User: The target is an HPr-rel-A system PqqD family peptide chaperone: MGEKPLLRLESPDRFSWRHWDGEFVFFDELSGETRLLHGWAGAVFELIAERQPIDMERLTNELAAAANLPLDDDLRMAVREAVDTLKSFVLIGDAAE
The starting design is an 83-residue minibinder: SRAARRARREELEREFQREIKRLAEAQGNVTPAPPPDGGPPLRSAVYTVPPAPSPRMRRILAELAALAEPDDPENRLIRRLRQ

Computed backbone of the complex, before any changes:
Amino acid sequence: MGEKPLLRLESPDRFSWRHWDGEFVFFDELSGETRLLHGWAGAVFELIAERQPIDMERLTNELAAAANLPLDDDLRMAVREAVDTLKSFVLIGDAAE
Amino acid sequence: SRAARRARREELEREFQREIKRLAEAQGNVTPAPPPDGGPPLRSAVYTVPPAPSPRMRRILAELAALAEPDDPENRLIRRLRQ
């Protein structure tokens, strides 16, 4: 079993962003497109911004506590999907540790 | 008043979010399909708007900029989109 990858914000000069009432909106300088992420991605992004570097398990635990949700497999799946989405846009990446 | 100004800003933010969703849906730029009635999904949905803001987006952005507080640290998105 290898080390748990740590997450951090990526490419800060590429994005202008804001999290509004659970909606995450960002402008991508490379594509010129504006995107809105509905769901957990905004809350996950803000936790990473505040807590980085942070691994998946800690991120999920803190999200469960902040949102007053049970720490169950549904939440773990939602967090993993949010992280994958954020990585697909290069908003976050793995820390070099 | 400060409460009325905050309430108006929050209303415009919701209107801006709805306009993004409307434009993306009209252009088929949503993955996966959006949740019905706006309920929270377990998974992220992505709405994509092409580079040029619509006239309605520009109006909303201008009004949001006019409501910005001098000490508001996060007006960066609004300022960038108005350029």
How does it sit?

Advisor: Every structure and binding outcome here is computed, not measured. The binder's second strand pairs its backbone with target Thr34, Leu36 and His38. Its first helix covers target Trp20 and Leu36, while its third helix lies across the target's sheet, reaching Arg18, Phe27 and Glu29.

User: Would L42D be a gain or a loss for binding?

Advisor: A large predicted loss. Binder Leu42, in a loop, only grazes target Ala78, yet with aspartate the binder has no reliable placement. So faint a contact doesn't explain the drop. The start remains the running best.

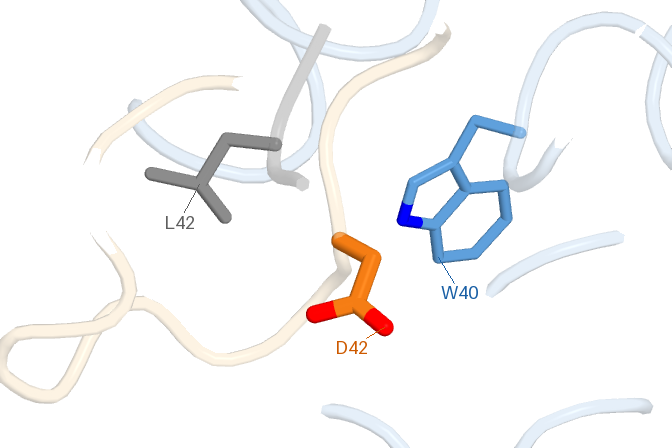
L42D near target Trp40, with the old side chain gray, the new one orange and target residues blue. Only one of the repeated predictions is pictured each time, with dashes for its possible hydrogen bonds; the discussion ignores those that don't recur across predictions.

User: True or false: E74L weakens binding.

Advisor: True, it is predicted to become far weaker. Glu74, in the binder's third helix, rests against target Arg18 and hydrogen-bonds to it through its own backbone. Leucine leaves the pose uncertain, perhaps because that arginine favors an acidic neighbor. The edit is dropped.

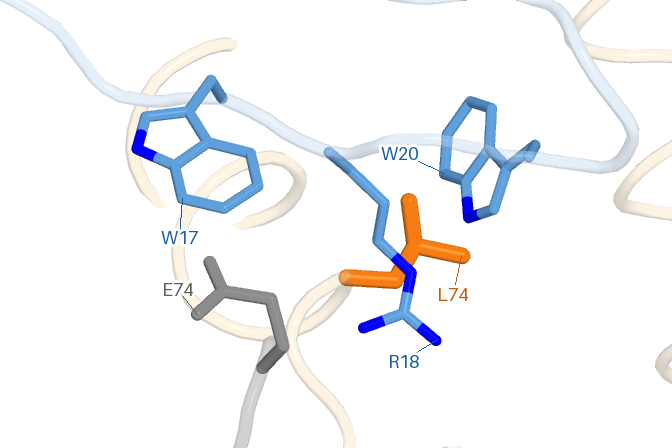
E74L overlaid on the earlier pose, with target Trp17, Arg18 and Trp20.

User: Is L42Q harmful or helpful?

Advisor: Very harmful, the prediction suggests. The light touch on target Ala78 again gives way to an uncertain pose. Glutamine is neutral, so charge alone can't account for both results at this position. Leucine stays.

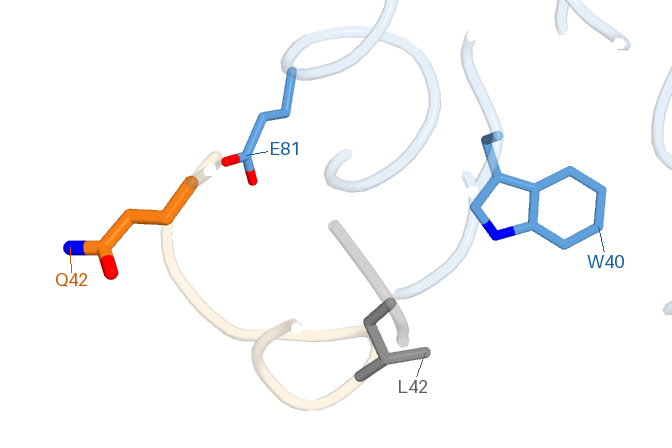
L42Q overlaid on the earlier pose, with target Trp40 and Glu81.

User: For A33I, which way does binding move?

Advisor: Upward: predicted binding improves. Binder Ala33, in a loop, has no lasting partner, whereas isoleucine nestles against Ala41, Ala82 and Thr85 on the target's helices. Its branched hydrocarbon plausibly fills a hollow among these small residues. Binder Thr31 also meets target Phe89, though contacts with target Val25 lapse. This becomes the running best.

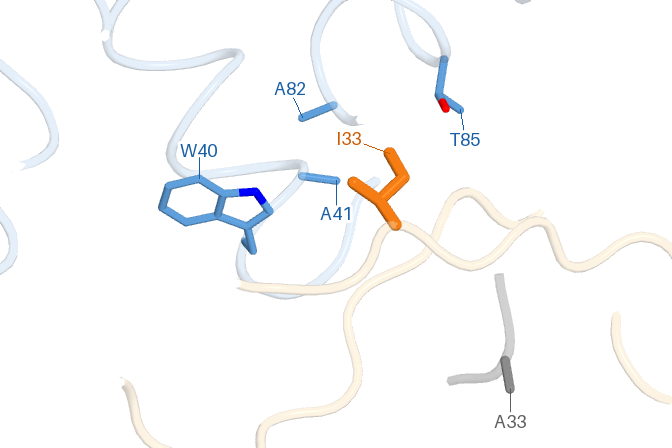
A33I with the old binder overlaid on the new pose, beside target Trp40, Ala41, Ala82 and Thr85.

User: Is binding impaired by Q17E?

Advisor: No, it's predicted to be preserved. Gln17, in the binder's first helix, hydrogen-bonds to the backbone of target Trp20. Glutamate loses that bond and sits near the target's acidic Asp21 and Glu23, but still leans on Glu23 and Leu36. Binder Lys21 newly touches target His38, which may compensate. The edit isn't kept.

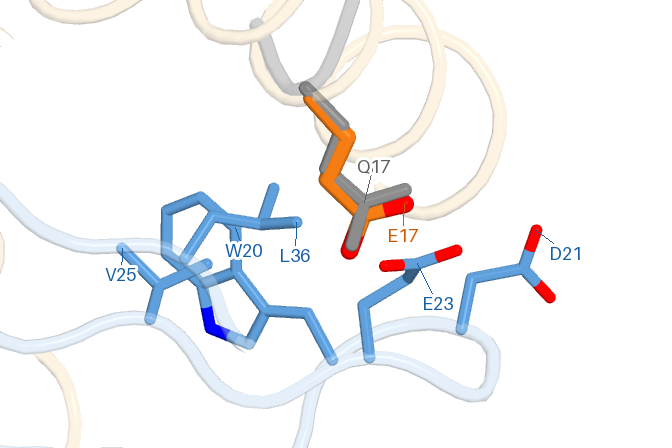
Q17E among target Trp20, Asp21, Glu23, Val25 and Leu36.

User: Would I33M be a gain or a loss?

Advisor: A large loss, as modelled. Isoleucine's fit against target Ala41, Ala82 and Thr85 gives way to no dependable pose. Methionine is also hydrophobic, so shape seems to matter: alanine may be too short, and methionine too long and flexible. Isoleucine stays.

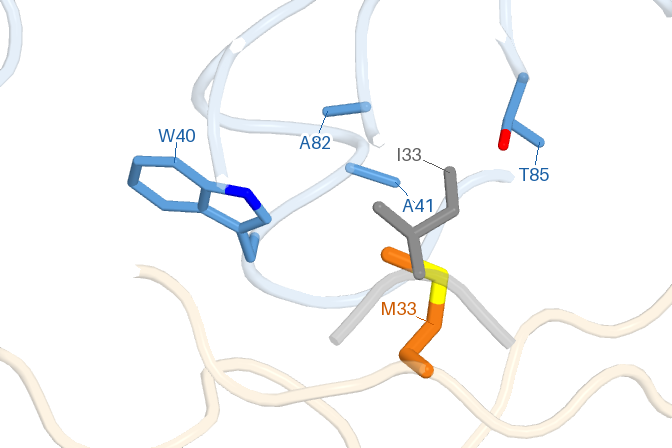
I33M overlaid on the earlier pose, with target Trp40, Ala41, Ala82 and Thr85.

User: True or false: L42D weakens the design that now carries A33I.

Advisor: False; predicted binding barely shifts. Binder Leu42 has no regular partner here, and aspartate just brushes target His38. Possibly binder Ile33 secures this region enough to tolerate a formerly damaging edit. The running best is unchanged.

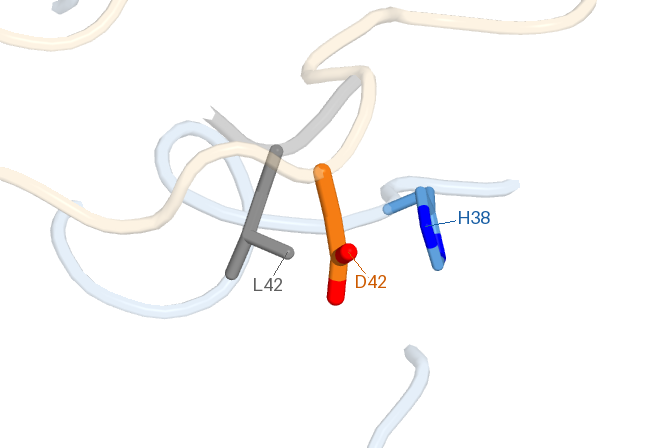
L42D beside target His38.

User: Is T31M harmful or helpful?

Advisor: Very harmful, by prediction. Thr31, on the binder's first strand, lies against target Phe89, and with methionine no convincing complex emerges. There may be too little room for a longer side chain. Threonine stays.

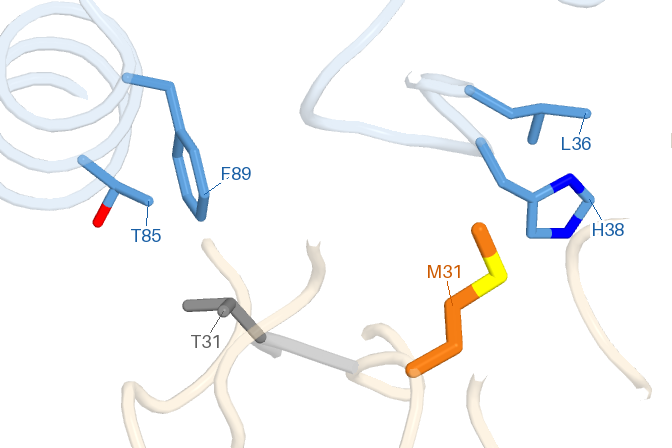
T31M overlaid on the earlier pose, with target Leu36, His38, Thr85 and Phe89.

User: For R14Q, what is the direction of any change?

Advisor: No real change is predicted. Arg14, in the binder's first helix, forms a salt bridge with target Asp21. Glutamine hydrogen-bonds to the same residue, which seems an adequate substitute. The edit isn't carried forward.

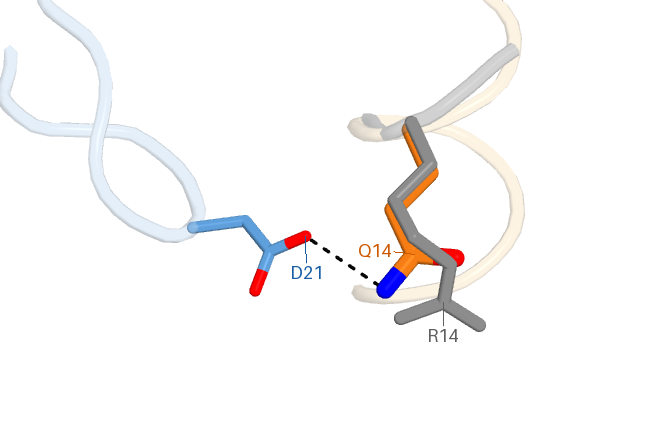
R14Q beside target Asp21.

User: Is binding impaired by E74D?

Advisor: Not at all; it's predicted to be enhanced. In the running best, binder Glu74 touches target Arg18 and Trp20 and hydrogen-bonds to the latter. Aspartate keeps these contacts and adds a salt bridge to Arg18. The shorter side chain probably positions the charge better, a charge leucine lacks altogether. E74D joins A33I in the running best.

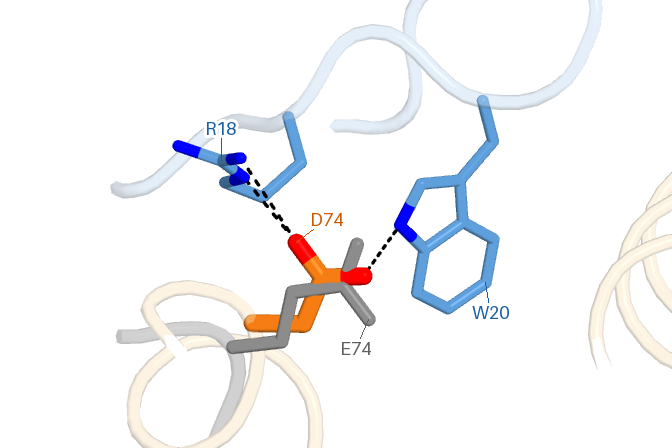
E74D with target Arg18 and Trp20.

User: Would R80W be a gain or a loss?

Advisor: A large computed loss. Arg80, in the binder's third helix, lies on target Phe27 and forms a salt bridge with Glu29. Tryptophan keeps only the Phe27 contact, and the bridge from binder Arg14 to target Asp21 also disappears. Lost charge pairing is a likely cause. Arginine stays.

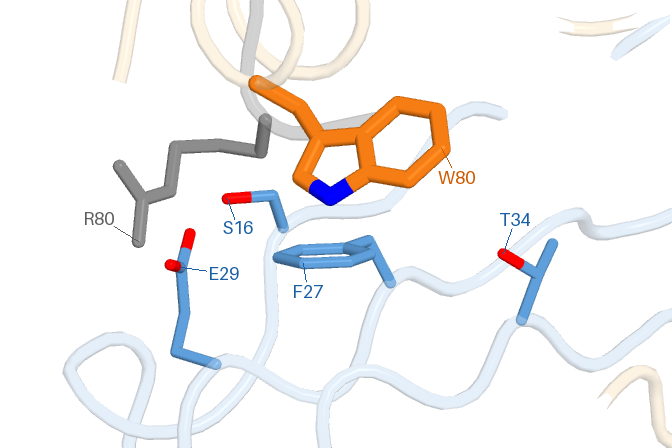
R80W with target Ser16, Phe27, Glu29 and Thr34.

User: True or false: T31W makes a weaker binder.

Advisor: True, far weaker in the prediction. Where threonine sits against target Phe89, tryptophan leaves the binder without a trustworthy placement. Together with methionine's result, this suggests a tight space. The edit is dropped.

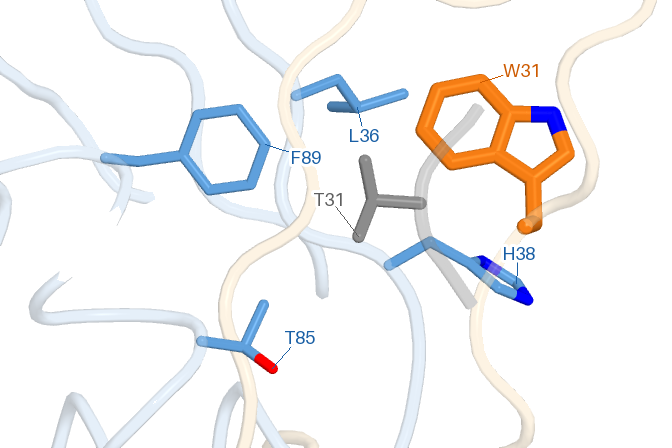
T31W overlaid on the earlier pose, with target Leu36, His38, Thr85 and Phe89.

User: Is R80Q harmful or helpful?

Advisor: Harmful, as computed, though less so than tryptophan. Glutamine still touches target Phe27 and hydrogen-bonds to Ser16 and Glu29. These neutral bonds seem to replace arginine's salt bridge only partly, so binder Arg80 remains.

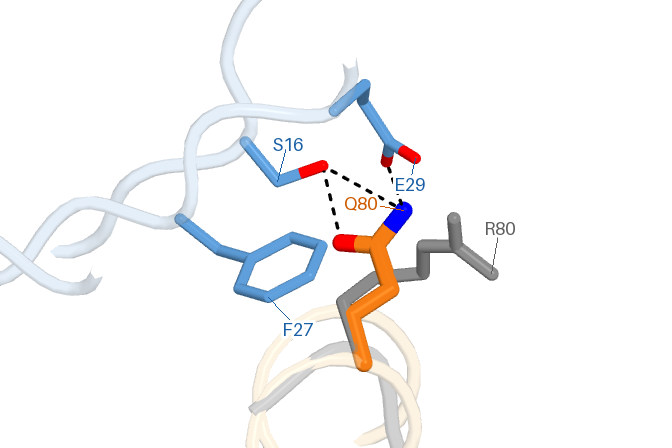
R80Q with target Ser16, Phe27 and Glu29.

User: Which way does binding go with I20Y?

Advisor: Downward: predicted binding deteriorates sharply. Ile20, in the binder's first helix, rests on target Thr34 and Leu36. Tyrosine keeps both and adds hydrogen bonds to target Thr34 and Arg35, but binder Ile33 loses touch with target Trp40 and Ala41. The bulky ring may shift the binder, costing more at a distance than it gains locally. Isoleucine stays.

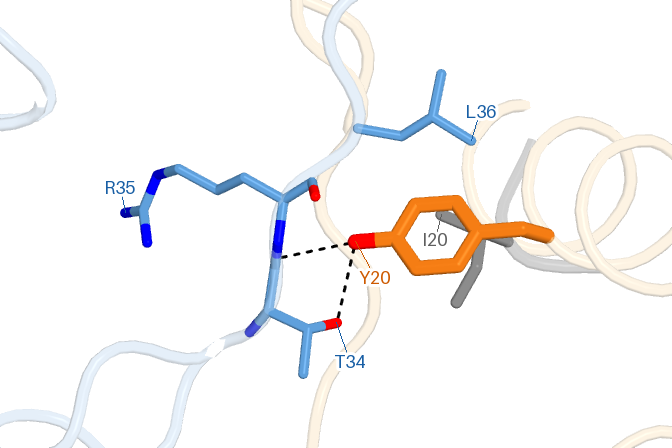
I20Y with target Thr34, Arg35 and Leu36.

User: Is binding impaired by E13R?

Advisor: No, modelled binding is enhanced. At this position in the binder's first helix, both side chains lie against target Trp20, so direct contacts don't explain the gain. A positive charge may better suit the target's nearby Asp21 and Glu23, and binder Gln17 gains a hydrogen bond to that Glu23. E13R enters the running best.

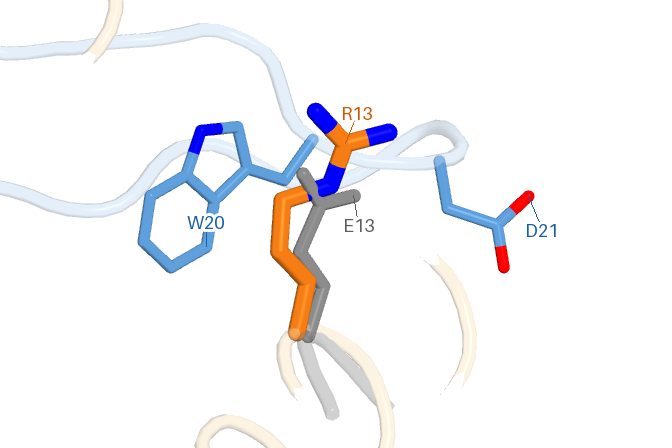
E13R with target Trp20 and Asp21.

User: Would V46L be a gain or a loss?

Advisor: Neither one, by prediction. Val46, on the binder's second strand, touches target Arg35 and Phe89. Leucine also reaches target Leu37 and Leu91, while binder loop contacts around target Trp40 rearrange, perhaps offsetting the extra packing. Valine stays.

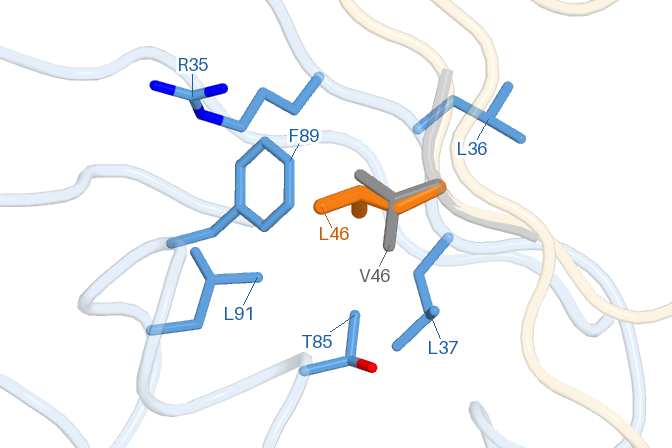
V46L with target Arg35, Leu36, Leu37, Thr85, Phe89 and Leu91.

User: Which design is best overall?

Advisor: The one carrying E13R+A33I+E74D, which has a confidently modelled interface and is predicted to bind far better than the start: SRAARRARREELRREFQREIKRLAEAQGNVTPIPPPDGGPPLRSAVYTVPPAPSPRMRRILAELAALAEPDDPDNRLIRRLRQ

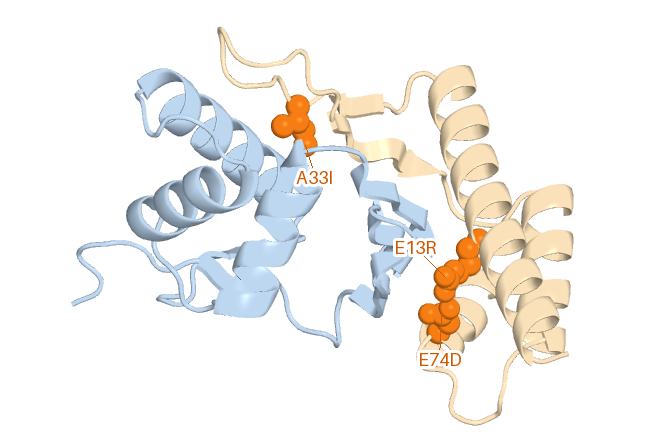
The whole final complex, target pale blue and binder pale orange, with the side chains changed by E13R+A33I+E74D as orange spheres.

User: What does this target want from a binder?

Advisor: The predictions favor a binder strand, residues 45 to 49, paired with the target's sheet edge, and helices covering target Trp20, Phe27 and Leu36. On that frame they favor isoleucine at binder position 33 against the target's helices, aspartate at 74 for target Arg18, arginine at 80 for target Glu29, and arginine over glutamate at 13 beside target Trp20.

Binder positions 14, 17 and 46 tolerate the edits tried, while 42 accepts aspartate only once Ile33 is present. The predictions argue against bulky side chains at binder positions 20 and 31, methionine at 33, and removing the charge at 74 or 80.